User: The target is a protein-tyrosine-phosphatase from Agaricomycotina.

Target sequence: MSFSLPYKYINAEQLAEIIKSKPASALKEFAVVDVRDSDFVGGNIVSALNYPSDTFHASVDELVKKLESVPKVIFHCALSQARGPKAARIYAETRSHAIPNSPTQQEIYVLRDGFSGFQSKYRHDPELIEKFNKYYHD

Starting minibinder: MSEKEIKEKAKKIEKIIRKFMKIKRGEEALKNLKIKVKVERENGKTKIIVRIYGIKKDDDADDIAGLVKNRVKGVKRILLELHPDVKTIIVEL

Here is the predicted structure of the unmutated complex.
């Protein structure tokens, strides 16, 4: 029995390092899962998968299978204060149930401060953020 | 930032909340909303504190906060205080 959280927080600098550590092949070495809903605008982290939070329960089984052998999975929303942490917990619980003896010791993270925090630091870096539009953030 | 600009931002936030709740939860949810706005100004910093009664799900408050961040100019940070009876959105300008 474990009382540890099913996910850990990661900051923007740590995520940037993961993305840039080598030609990181999204869905092989890491996956970024952006759970923004109607607020999924103004750019996104490169290669992010958008799984909107309001339909996350309907999609989570598929996502667990898609990411089965990916070592690092990072969840976030705009602020990572409710939707991101909730999605990460649902995902972790679903994965634990669906593949309880997985050989992949997957690290599940929540990006601290969400896309709001990440874009404030990295909005000018096309290796990290795509489709950026400053009018949604300034 | 002028008092007028702050009032316009507060009005826009309230409009976003009401429209979101009408569309997502319907007219009954809209009728049950109560929104209280307080402005705090200290050391050149301004906060718009929005207390929303009648939102049941934390996810709705979070979604609204994302829309506020996207549509209200000059927002530096948003904090949520998520209580069962009241959802508070603190908008730092």
């Amino acid at each position: 029995m474990s009382f540890s959280l099913p996910y850990k927080y990661i900051n923007a600098e740590q995520l940037a390092e993961i993305i840039k550590s080598k030609p990181a092949s999204a869905l092989k070495e890491f996956a970024v899962v952006d759970v923004r809903d109607s607020d999924f605008v103004g750019g996104n982290i490169v290669s992010a998968l958008n799984y909107p939070s309001d339909t996350f329960h309907a999609s989570v089984d598929e996502l667990v299978k898609k990411l089965e052998s990916v070592p690092k999975v990072i969840f976030h929303c705009a602020l990572s204060q409710a939707r991101g942490p909730k999605a990460a917990r649902i995902y972790a619980e679903t994965r634990s149930h669906a593949i309880p003896n997985s050989p992949t010791q997957q690290e599940i993270y929540v990006l601290r401060d969400g896309f709001s925090g990440f874009q404030s630091k990295y909005r000018h870096d096309p290796e990290l953020i795509e489709k950026f539009n400053k009018y949604y953030h300034d | 930032m002028s008092e007028k600009e702050i009032k316009e931002k507060a009005k826009k936030i309230e409009k976003i909340i009401r429209k979101f709740m009408k569309i997502k939860r319907g007219e009954e949810a809209l009728k049950n909303l109560k929104i209280k706005v307080k402005v705090e100004r200290e050391n050149g910093k301004t906060k718009i504190i929005v207390r929303i009664y009648g939102i049941k799900k934390d996810d709705d408050a979070d979604d609204i906060a994302g829309l506020v961040k996207n549509r209200v100019k000059g927002v530096k940070r948003i904090l949520l205080e998520l209580h069962p009876d009241v959802k508070t959105i603190i908008v730092e300008l």

Everything said here about structures and binding is computed rather than measured.

What happens with I to V at position 78 and L to F at position 82 of the binder?

Advisor: Both lie on strand 3. I78 rests against target L79 and hydrogen-bonds through its backbone to target Q81, while L82 grazes target A82. The variant scores below the start, which remains the current lead. No reliable binding pose emerges, and neither substitution can be singled out.

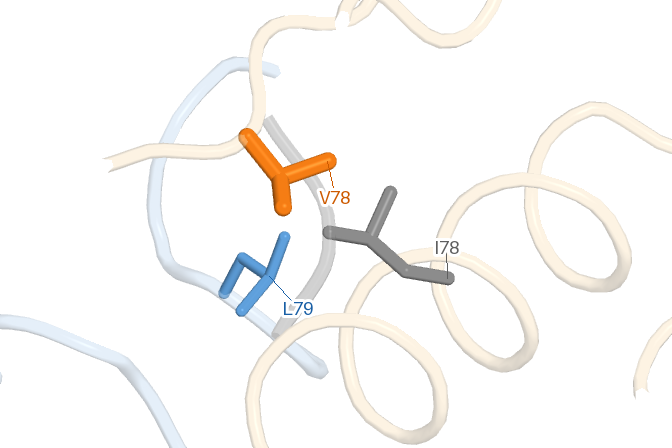
I to V at position 78 near target L79, with the old side chain gray, the new one orange and target residues blue. The close-ups each come from a single predicted structure, whose polar contacts are dashed; only those that persist from model to model count as bonds in the text.

User: What about A to G at position 65 with L to Y at position 79?

Advisor: A65, on helix 3, lightly touches target L79; the binder's own L79, on strand 3, brushes target Q81. The calculation favors this pair, which becomes the current lead. Both contacts stay marginal, while binder D59 and D63 stop packing against target K86 and D37, respectively. These contacts do not explain the gain.

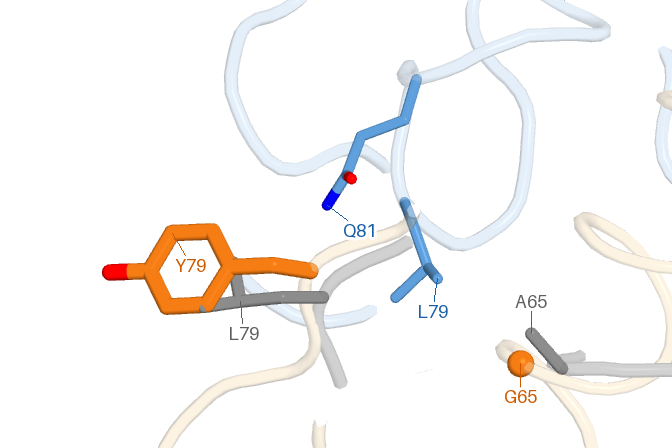
A to G at position 65 and L to Y at position 79, with target L79 and Q81.

User: And L to M at position 67?

Advisor: L67, on helix 3, leans on target D39. Predicted binding is about the same, so leucine stays. Methionine makes the same contact, plausibly because it is similarly sized and nonpolar.

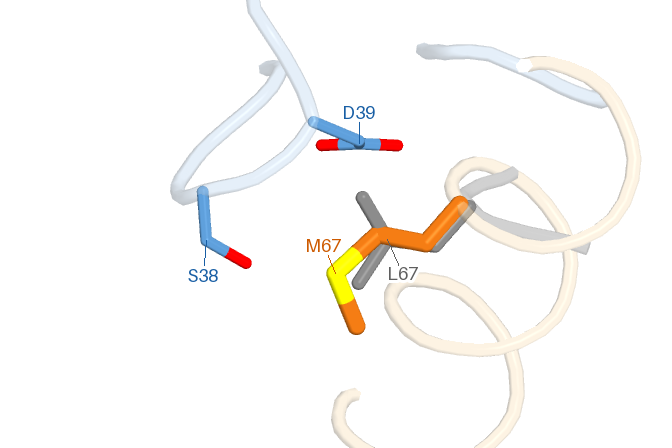
L to M at position 67, beside target S38 and D39.

User: How about L to G at position 67 with R to Y at position 71?

Advisor: L67 meets target D39, while R71, one turn along, has no consistent partner. The pair is predicted to be very damaging and is dropped. The binder's placement becomes uncertain. Glycine may cost packing and helix stability, though tyrosine could also contribute.

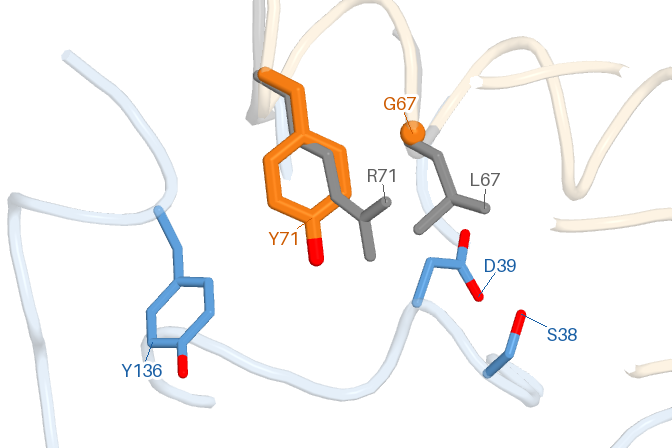
L to G at position 67 and R to Y at position 71, overlaid on the earlier pose near target S38, D39 and Y136.

User: What of K to E at position 24 with D to G at position 62?

Advisor: K24, on helix 1, forms a salt bridge with target D54. D62, on helix 3, forms one with target R83 and hydrogen-bonds to the backbone of target A82 and R83. Predicted binding is far weaker, so the current lead stands. There is no dependable pose, possibly because both charge pairs are removed at once.

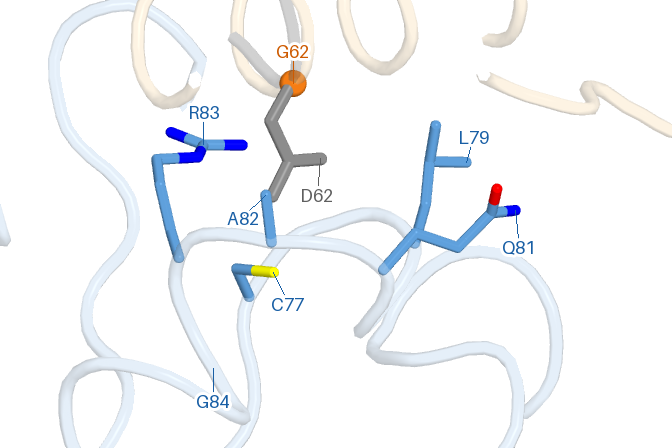
D to G at position 62, overlaid on the earlier pose near target A82 and R83.

User: And K to S at position 69 with N to I at position 70?

Advisor: On helix 3, K69 skims target S116 and Q119, and N70 skims target D39, V41 and Y135 through H137. The pair is predicted to be tolerated, with little difference, and is not kept. S69 grazes target S116, while I70 packs against target D39, V41 and Y136. The substitutions could be neutral or cancel each other.

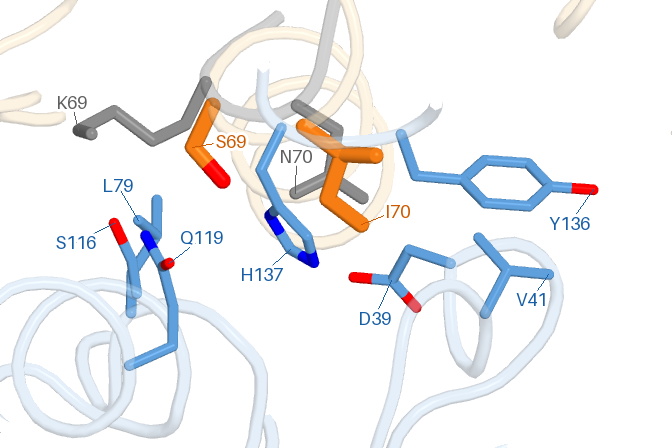
K to S at position 69 and N to I at position 70, with target D39, V41, S116 and Y136.

User: What about D to E at position 62 with D to Y at position 63?

Advisor: D62 engages target A82 and R83. D63 pairs with target R83 and hydrogen-bonds to target S38, but lies near the target's acidic D37 and D39. The variant is far superior by the score and becomes the current lead.

E62 keeps the salt bridge, reaches target C77 and hydrogen-bonds to the backbone of target L79, S80, Q81 and R83. Y63 packs against target S38, D39 and R83, hydrogen-bonding to the first two. Glutamate's extra length probably seats its charge among the loop's backbone amides, though the credit cannot be divided.

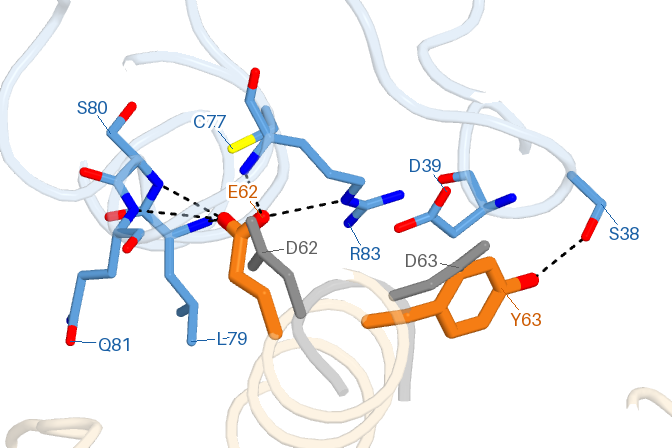
D to E at position 62 and D to Y at position 63, with target S38, D39, C77 and R83.

User: How does E to L at position 62 fare with L to R at position 82?

Advisor: E62 sits in that target loop, and L82 brushes target Q81 and A82. The calculation disfavors the pair, and it is dropped. The binder adopts a different pose, with L62 against target V41 and R82 contacting target F40 and N50. Leucine's side chain cannot hydrogen-bond, which may contribute to the move.

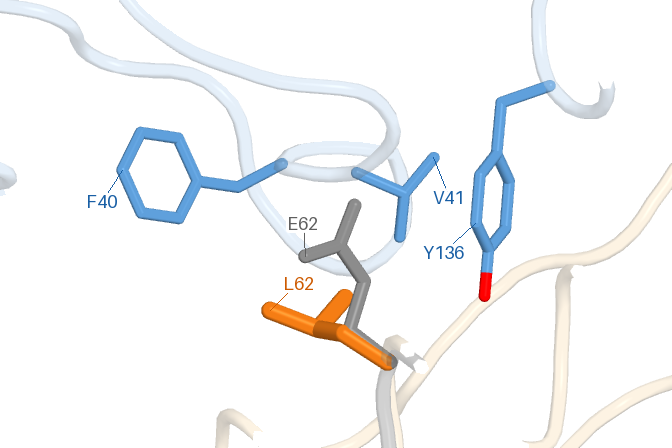
E to L at position 62, with the old binder overlaid on the new pose near target F40, V41 and Y136.

User: And D to Q at position 59 with N to L at position 70?

Advisor: D59, on helix 3, contacts target S53 and R83 and forms a salt bridge with target K86. N70 hydrogen-bonds to target H137. This variant scores far below the current lead, which stays. Q59 retains only packing against target R83, L70 rests on target Y136 and H137, and binder E62 loses some loop hydrogen bonds. The lost polar contacts may be responsible.

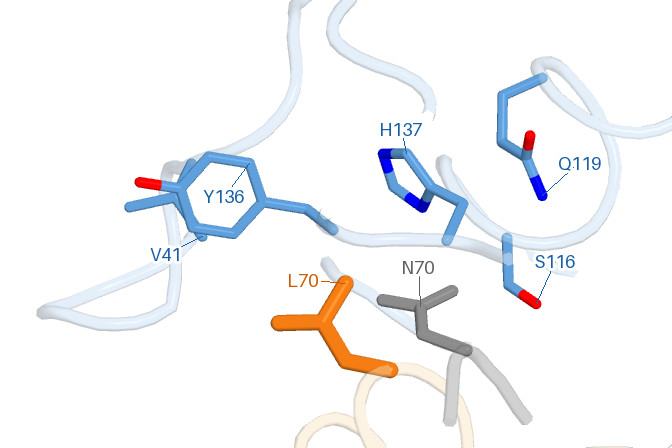
N to L at position 70, near target Y136 and H137.

User: What does L to F at position 80 do?

Advisor: L80, on strand 3, packs against target Q81 and hydrogen-bonds to it through the binder backbone. The substitution is strongly disfavored by the calculation, so leucine stays. No trustworthy pose results; the rigid ring may be too bulky here.

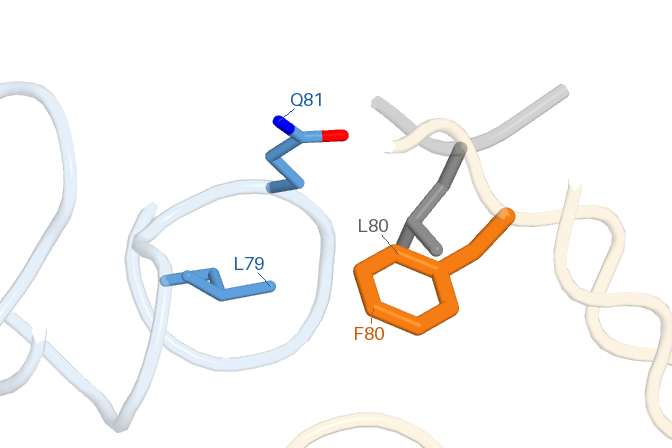
L to F at position 80, beside target L79 and Q81.

User: And K to R at position 24?

Advisor: K24 pairs with target D54. Predicted binding is much weaker with arginine, so lysine remains. The binder cannot be placed reliably despite the conserved charge, suggesting that side-chain shape also matters.

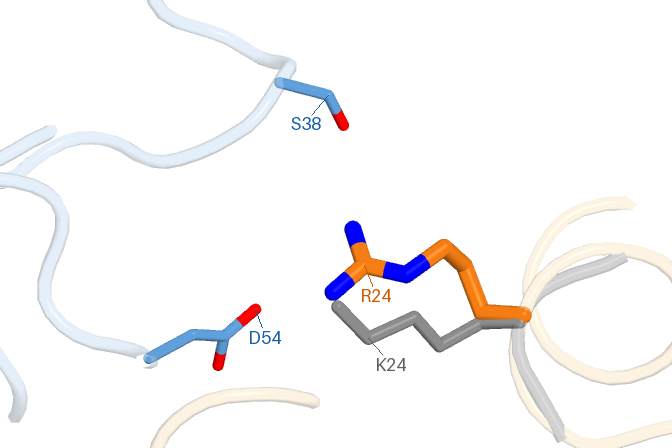
K to R at position 24, overlaid on the earlier pose near target S38 and D54.

User: What about N to H at position 70?

Advisor: N70 touches and hydrogen-bonds to target H137. Histidine is inferior by the score and is not kept. It lies against target Y136 and H137 without that bond, and its ring may fit too poorly to compensate.

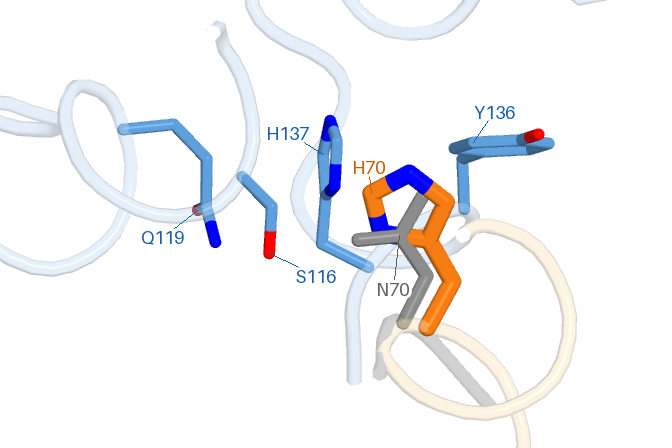
N to H at position 70, near target Y136 and H137.

User: How about Y to E at position 63?

Advisor: Y63 contacts target S38, D39 and R83. The substitution is predicted to be advantageous and joins the current lead. E63 packs against target D37 and R83 and hydrogen-bonds to both side chain and backbone of target S38. Binder L67 and K73 gain packing with target D39 and D138, respectively. These contacts apparently outweigh repulsion from target D37, D39 and D54.

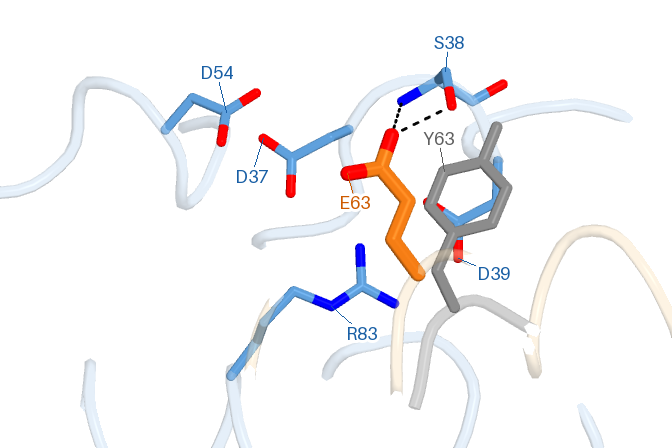
Y to E at position 63, among target D37, S38, D39, D54 and R83.

User: And E to V at position 62 with N to R at position 70?

Advisor: E62 engages the target segment from C77 to R83. N70 now touches target V41 and Y136 and hydrogen-bonds to the backbone of target D39. The pair scores far below the current lead and is dropped. Its pose is uncertain. Valine lacks glutamate's reach and charge, a likely cost, though arginine may also interfere.

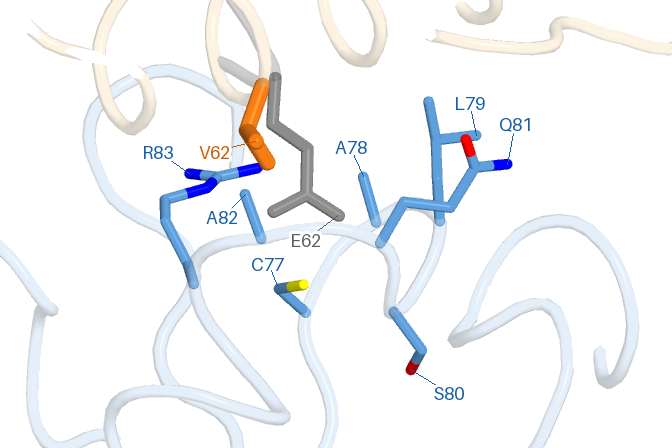
E to V at position 62, overlaid on the earlier pose beside target C77 through R83.

User: What of K to Q at position 24 with D to P at position 58?

Advisor: K24 pairs with target D54, and D58, on helix 3, grazes target A82. Predicted binding is weaker, so neither is kept. Q24 has no stable partner, while P58 preserves the light touch. The missing salt bridge is a plausible cause, although proline could also disturb the helix.

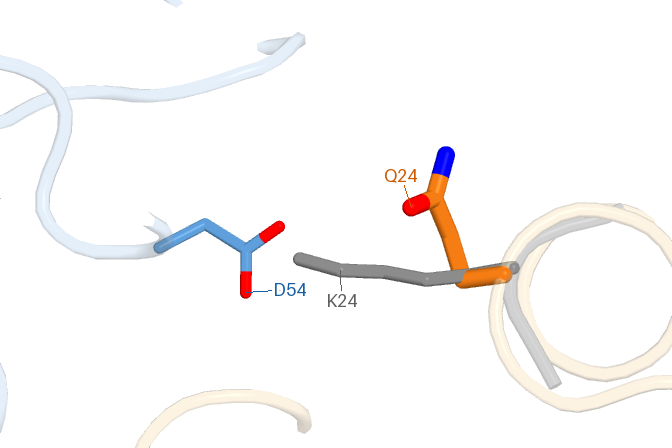
K to Q at position 24, with target D54.

User: And N to V at position 70?

Advisor: N70 contacts target V41, Y136 and the D39 backbone. Valine scores above it, and this variant becomes the current lead. V70 gives up the hydrogen bond but keeps the packing, while binder K73 and G74 gain hydrogen bonds to the backbone of target Y135 and D138, respectively. K73 no longer packs against the latter. A compact nonpolar side chain may let the adjoining binder loop settle against the target.

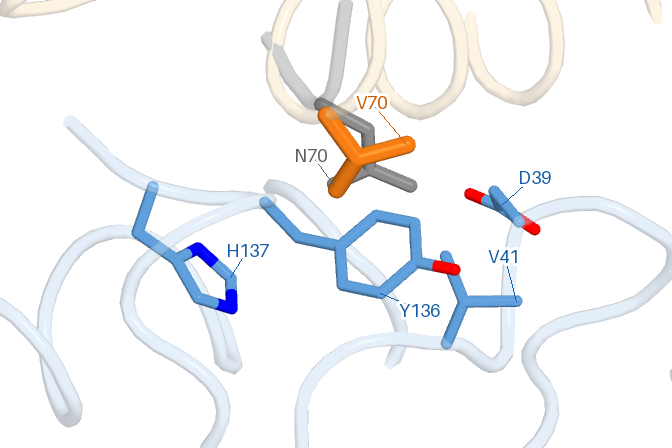
N to V at position 70, with target D39, V41, Y136 and H137.

User: Which design ranks highest, and what does this target want?

Advisor: The current lead scores far above the start and has a confidently predicted interface. It carries E62, E63, G65, V70 and Y79.

Final sequence: MSEKEIKEKAKKIEKIIRKFMKIKRGEEALKNLKIKVKVERENGKTKIIVRIYGIKKDDDAEEIGGLVKVRVKGVKRIYLELHPDVKTIIVEL

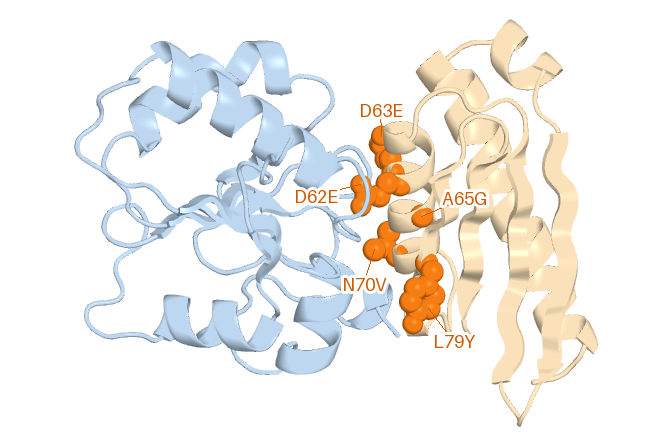
The final complex, with the target pale blue, the binder pale orange and side chains that differ from the start as orange spheres.

The predictions favor an interface centered on binder helix 3. Glutamate at 62 reaches the target backbone from L79 to R83, glutamate at 63 hydrogen-bonds to target S38, and aspartate at 59 pairs with target K86. Position 67 takes leucine or methionine, and compact valine suits position 70, against target V41 and Y136. Beyond that helix, lysine at 24 pairs with target D54, while binder I78 and L80 supply aliphatic packing against target L79 and Q81. G65 and Y79 are favored together, for unclear reasons.

The predictions argue against arginine at 24, histidine at 70 and phenylalanine at 80. Removing the acid at 59 or 62, or placing glycine at 67, also looks unfavorable, though that evidence comes only from paired substitutions.